User: How does this starting nanobody sit on its target, a DUF370 domain-containing protein from Bacillota?

Target, possibly one domain of the protein: MFLHIGDDLVVREKDIIGIFDFETATLSKHTKKYLQDKEKKHMTLAISEQLPKAFVVIQRKKVSDSKVFFTLVSSLTLKKRAENNRLTE

Starting nanobody: QLQLVESGGGLVQAGGSLRLSCTASGSYSIAGWFRQGPGKEREFVAYIFVSINLPYYADSVKGRFTISRDNAKNTLYLQMNSLKSEDTAVYYCAATPSGSDGSDVWGKGTRVTVSS

Computed backbone of the complex, before any changes:
Amino acid sequence: MFLHIGDDLVVREKDIIGIFDFETATLSKHTKKYLQDKEKKHMTLAISEQLPKAFVVIQRKKVSDSKVFFTLVSSLTLKKRAENNRLTE
Amino acid sequence: QLQLVESGGGLVQAGGSLRLSCTASGSYSIAGWFRQGPGKEREFVAYIFVSINLPYYADSVKGRFTISRDNAKNTLYLQMNSLKSEDTAVYYCAATPSGSDGSDVWGKGTRVTVSS
């Protein structure tokens, strides 16, 4: 099953490790360092025309490093989309 | 409603520096600078994520531009160094108000012209 995470980007739900709202999720030094490290490795993708609202962590099988996507879609909206996919299918 | 007022734009020689300011009337969770050059689409320049104080820059400005905040003045800054003619644009401040439904607020913009 696939989830639209904004900006025409679609990912497999099984590859999603987590969905995080920027306003609330990143209160610890560990999260800040994680995002900084991913940016240094070019493992982040940012939307170029509007402010991001959430980030989604993707881990594909047999790939050692995760990727982080910044999205315009709120974490609540993404979680609702994932729930609706399971209910409709 | 959150209001944003930009200032600091002007005419500058290539290689020069400018500092843009954006004063906000309320609190926000993320803010940043965007720009629109002549005949081009608007593009992001820099964001800052308030809860973790983490800046993020477009590749075209990394190493030359610095985003920062003064919390006491509720003011966002963009320090622009080593300016190039392609930096000529109207620069917009934008922010997502705290506790909002995610709708962004935009300033009116400030013009930066870089002459060769």

Reply: It has no reliable placement, so no contacts can be assigned. Every structure and effect here is predicted, and none comes from a measurement. Residues are numbered sequentially along each chain, not by an antibody scheme. Each design is made from and compared with the reference, the best design so far.

User: Hey, S51K/I52L/N53G in the binder: good idea or bad idea for binding?

Reply: Neither, really. Predicted binding holds steady. These CDR2 mutations add a positive charge, reshape a hydrophobic side chain and loosen the backbone, but the pose remains uncertain. The start stays the reference.

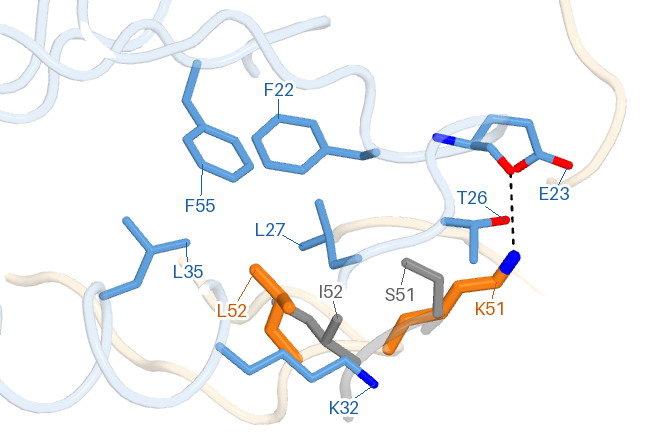
Binder mutations I52L and S51K, old side chains gray and new ones orange, with target residues including L27, K32 and L35 in blue. Throughout, dashed lines are the polar contacts of just the one model drawn; only those that persist from model to model count as bonds in the text.

User: Is F49I a neutral change as far as binding goes?

Reply: Yes, it is predicted to be neutral. A branched side chain replaces an aromatic ring in CDR2, but neither version docks reliably enough to compare contacts. It is not kept.

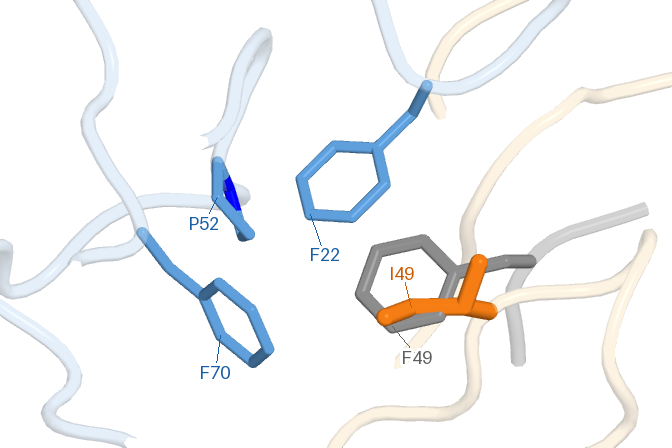
Binder mutation F49I with target F22, P52 and F70.

User: Does G32E reduce binding to the target?

Reply: Yes, it reduces predicted binding, so G32 stays. Glutamate brings bulk and charge just after CDR1, where there may be little room, though there are no dependable contacts to support that.

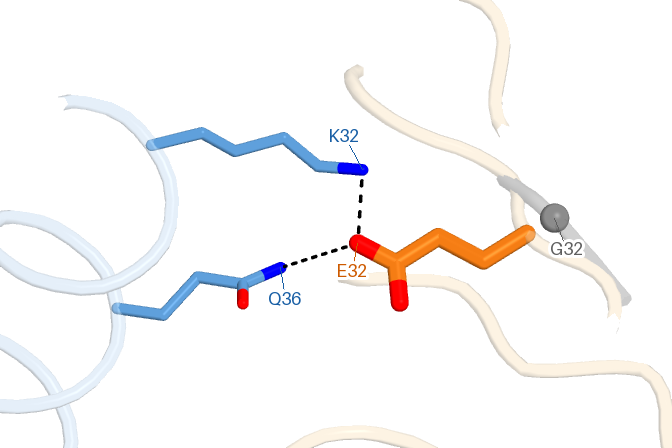
Binder mutation G32E, the old binder overlaid on the new pose, with target K32 and Q36.

User: S29R/F49W/Y56K: good idea or bad idea?

Reply: Neither; computed binding is about the same. Positive charges in CDR1 and just after CDR2, together with a larger ring at 49, leave the placement unresolved. The reference is unchanged.

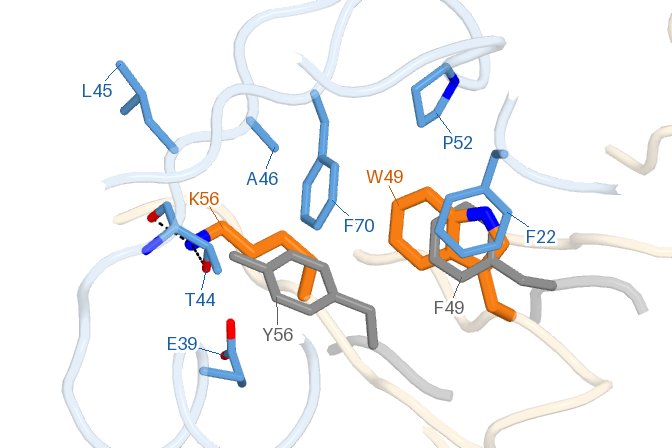
Binder mutations Y56K and F49W with target residues including F22, E39, L45 and F70.

User: Is G102E neutral for binding?

Reply: Yes, neutral in the prediction. CDR3 trades a flexible glycine for an acidic side chain and the binder still has no settled pose, so G102 stays.

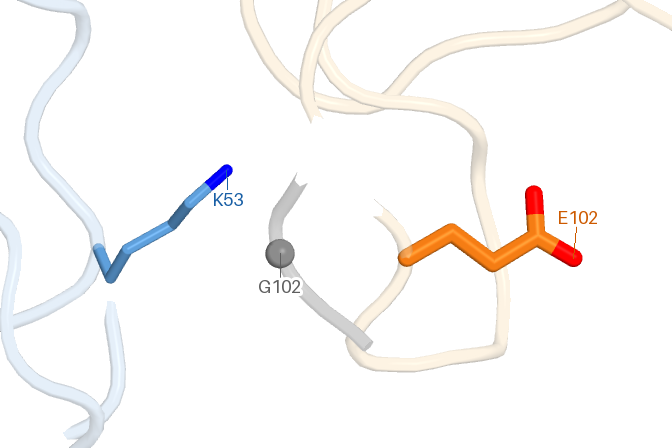
Binder mutation G102E with target K53.

User: Does D104Q reduce binding?

Reply: No, it increases predicted binding. The binder now has a defined pose, in which Q104, near the end of CDR3, rests against target Q50 and L51 and hydrogen-bonds to the backbone of L51. Glutamine is longer than aspartate, uncharged and able to donate a hydrogen bond, which may suit this target loop better. This design becomes the reference.

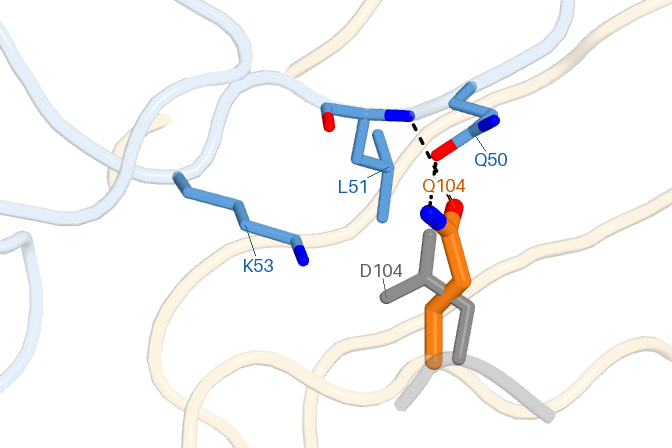
Binder mutation D104Q with target Q50, L51 and K53.

User: Hey, I30V/F49I/S100R: good or bad for binding?

Reply: Bad; predicted binding drops and the pose shifts. In CDR1, the shorter V30 keeps target L51 and P52 but loses F22. Binder I49 keeps target F22 and trades F55 for P52 and F70. In CDR3, S100 grazes target E23, while R100 finds no lasting partner.

Elsewhere, binder L54 gains target E39 and F70, but binder S29 loses target F22. Thinner packing around F22 may be the cost, though no single mutation can be blamed. None is kept.

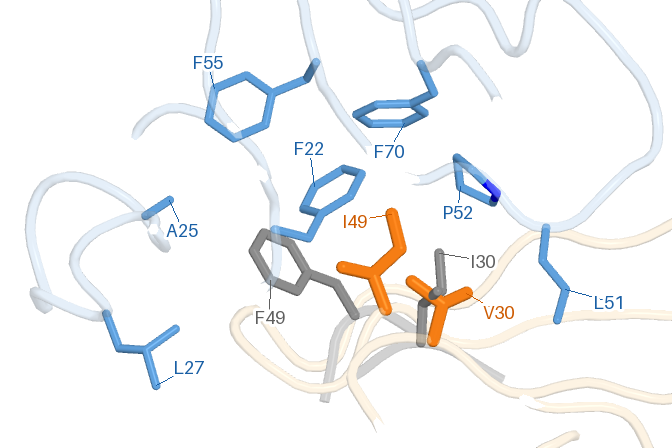
Binder mutations F49I and I30V with target residues including F22, L51, P52 and F55.

User: Is Y56A a neutral change?

Reply: No, it is predicted to be detrimental. Binder Y56 lies across target M43, L45 and F70, while alanine reaches only L45. The hydrogen bond from the binder's P55 backbone to target K40 also goes. Binder L54 picks up M43, but that apparently cannot replace a broad ring on this hydrophobic patch. Y56 stays.

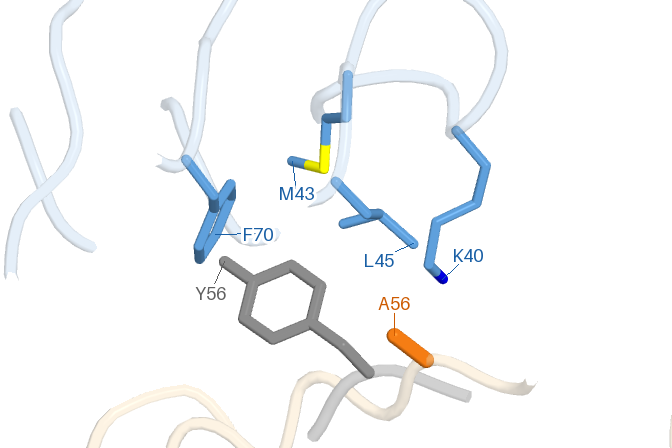
Binder mutation Y56A with target K40, M43, L45 and F70.

User: Does I52L on its own reduce binding?

Reply: No, modelled binding holds. Leucine keeps isoleucine's contacts with K32 and L35 on a target helix and adds Q36. Either hydrophobic shape seems to fit, and the reference keeps I52.

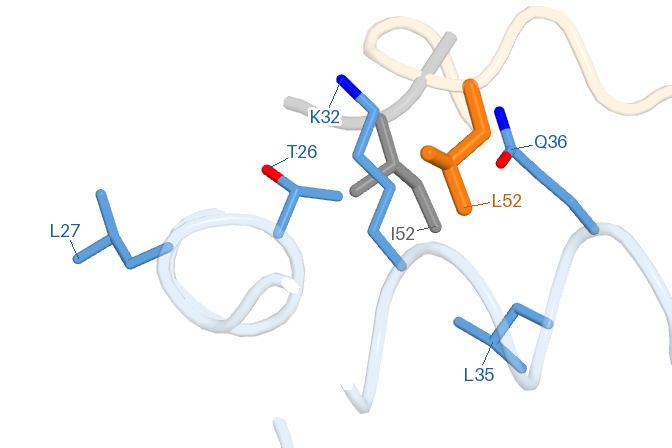
Binder mutation I52L with target residues including K32, L35 and Q36.

User: Y56V: good idea or bad idea?

Reply: Bad idea; computed binding drops. Like alanine, valine holds target L45 but loses M43 and F70, and binder P55 again loses its bond to target K40. Being hydrophobic appears insufficient here without tyrosine's reach, so Y56 remains.

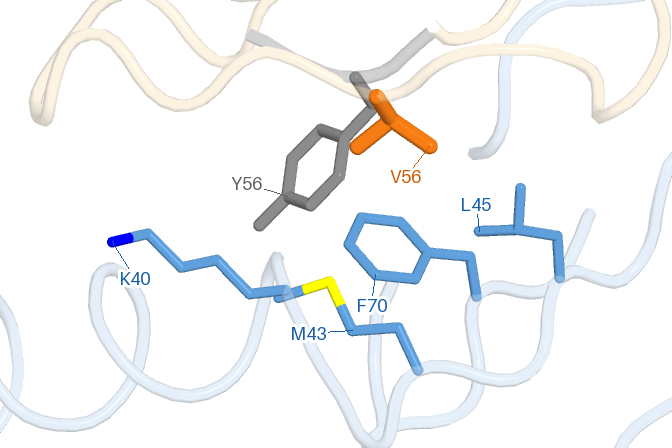
Binder mutation Y56V with target K40, M43, L45 and F70.

User: Is A95R neutral as far as binding goes?

Reply: No, it is predicted to be severely detrimental. Binder A95, at the base of CDR3, only brushes target L51, yet with arginine there the binder has no reliable pose. A long, charged side chain probably crowds the space around L51 or disturbs CDR3. A95 stays.

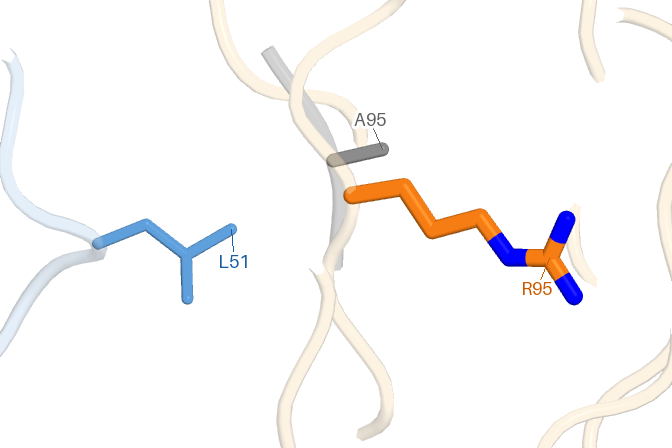
Binder mutation A95R with target L51.

User: Does S29T/F49I/Q104D reduce binding?

Reply: Yes, it reduces predicted binding. Binder T29 keeps target E23 but loses F22, and binder I49 trades target F55 for F70. Binder D104 still touches target L51, but gives up Q50 and the backbone hydrogen bond while forming a salt bridge with target K53.

Binder T96 and G102 also bond to K53, whereas binder Y56 loses target M43 and L45, and binder P55 loses target K40. The new polar contacts seem not to repay these losses. Undoing D104Q is a plausible cause, but is not isolated here. The reference stands.

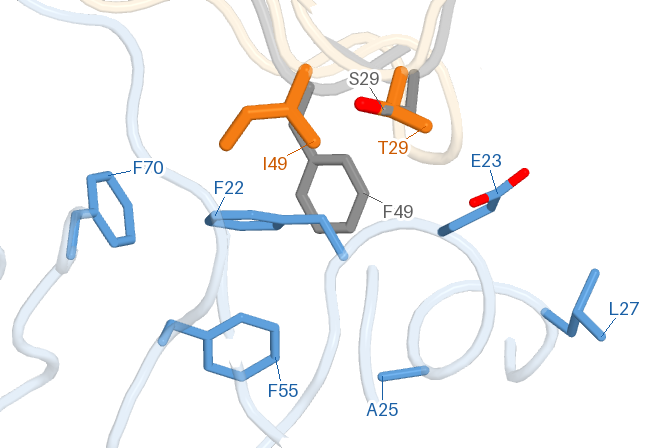
Binder mutations F49I and S29T with target residues including F22, E23, F55 and F70.

User: Hey, G99H: good or bad?

Reply: Bad; expected affinity falls. In CDR3, histidine keeps glycine's backbone hydrogen bond to target E23 and adds packing and side-chain bonding there, while binder Y47 loses target F70. The local gains don't explain the result; the distant loss or glycine's backbone freedom may matter more. G99 stays.

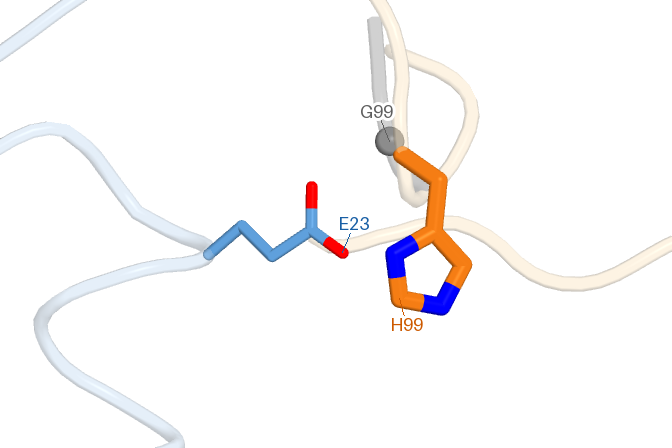
Binder mutation G99H, the old binder overlaid on the new pose, with target E23.

User: Is F49M a neutral change?

Reply: Yes, as modelled. Methionine keeps target F22 and exchanges F55 for L35 and F70. A flexible hydrophobic chain can apparently stand in for the ring, but with no clear gain the reference keeps F49.

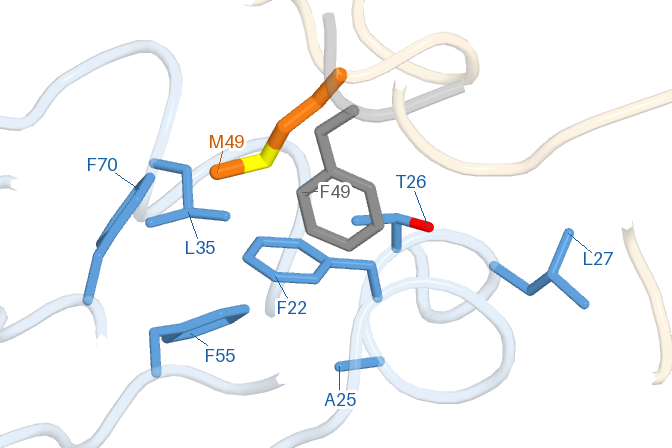
Binder mutation F49M with target residues including F22, L35, F55 and F70.

User: Does L54S reduce binding to the target?

Reply: No, it increases predicted binding. In CDR2, L54 leans on target L35 and Q36, whereas serine makes no consistent contact, so the contacts don't explain the gain. A small polar residue might let the loop settle more easily beside the helix. L54S joins D104Q in the reference.

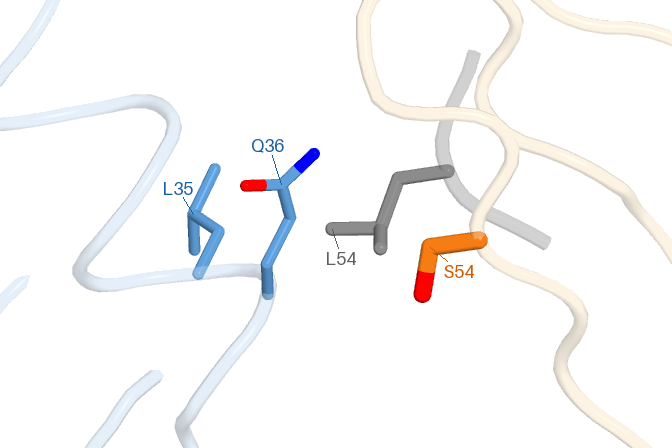
Binder mutation L54S with target L35 and Q36.

User: S29T/S51A/P97A: good idea or bad idea?

Reply: Good idea, predicted affinity rises. Binder T29 keeps serine's contacts with target F22 and E23. Binder position 51 goes from skimming target L27 to nestling against T24, and binder position 97 loses a faint contact with target E23. Closer nonpolar packing or a CDR3 freed from proline could help, but the credit cannot be divided. All three mutations enter the reference.

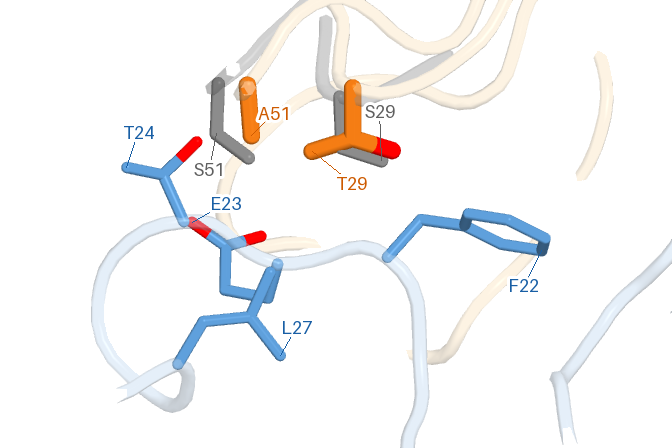
Binder mutations S29T and S51A with target F22, E23, T24 and L27.

User: Which design is best overall?

Reply: The one carrying S29T/S51A/L54S/P97A/D104Q. It is predicted to bind far better than the start, with moderate confidence in its interface.

Final nanobody: QLQLVESGGGLVQAGGSLRLSCTASGSYTIAGWFRQGPGKEREFVAYIFVAINSPYYADSVKGRFTISRDNAKNTLYLQMNSLKSEDTAVYYCAATASGSDGSQVWGKGTRVTVSS

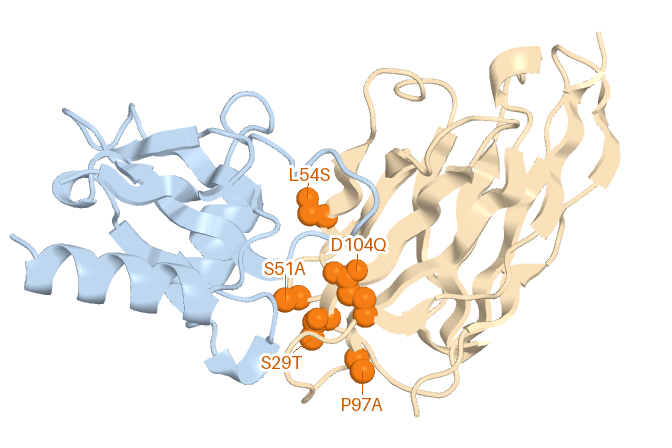
The whole final complex, target pale blue and binder pale orange, with side chains that differ from the start as orange spheres.

User: What does this target want from a binder?

Reply: The predictions favor hydrophobic packing backed by hydrogen bonds to the target's backbone. Target L51 is surrounded by binder I30, F34, Y47, A94 and Q104, with neutral glutamine preferred to aspartate at 104. The binder's framework residues R42, F44 and Y47 bond to the target backbone at E49, S48 and A46, respectively.

Binder position 56 favors a large side chain, here tyrosine, spanning target M43, L45 and F70. Target F22 is covered by binder T29, I30 and F49, and methionine also serves at 49. Binder position 52 accepts isoleucine or leucine against the target helix.

Elsewhere on the binder, the predictions favor small residues: alanine at 95, glycine at 99 and serine at 54, which hydrogen-bonds to target K40 in the final model. They argue against glutamate at 32, shrinking Y56 and, most strongly, arginine at 95. Extra local contacts, as with histidine at 99, do not by themselves mean better predicted binding.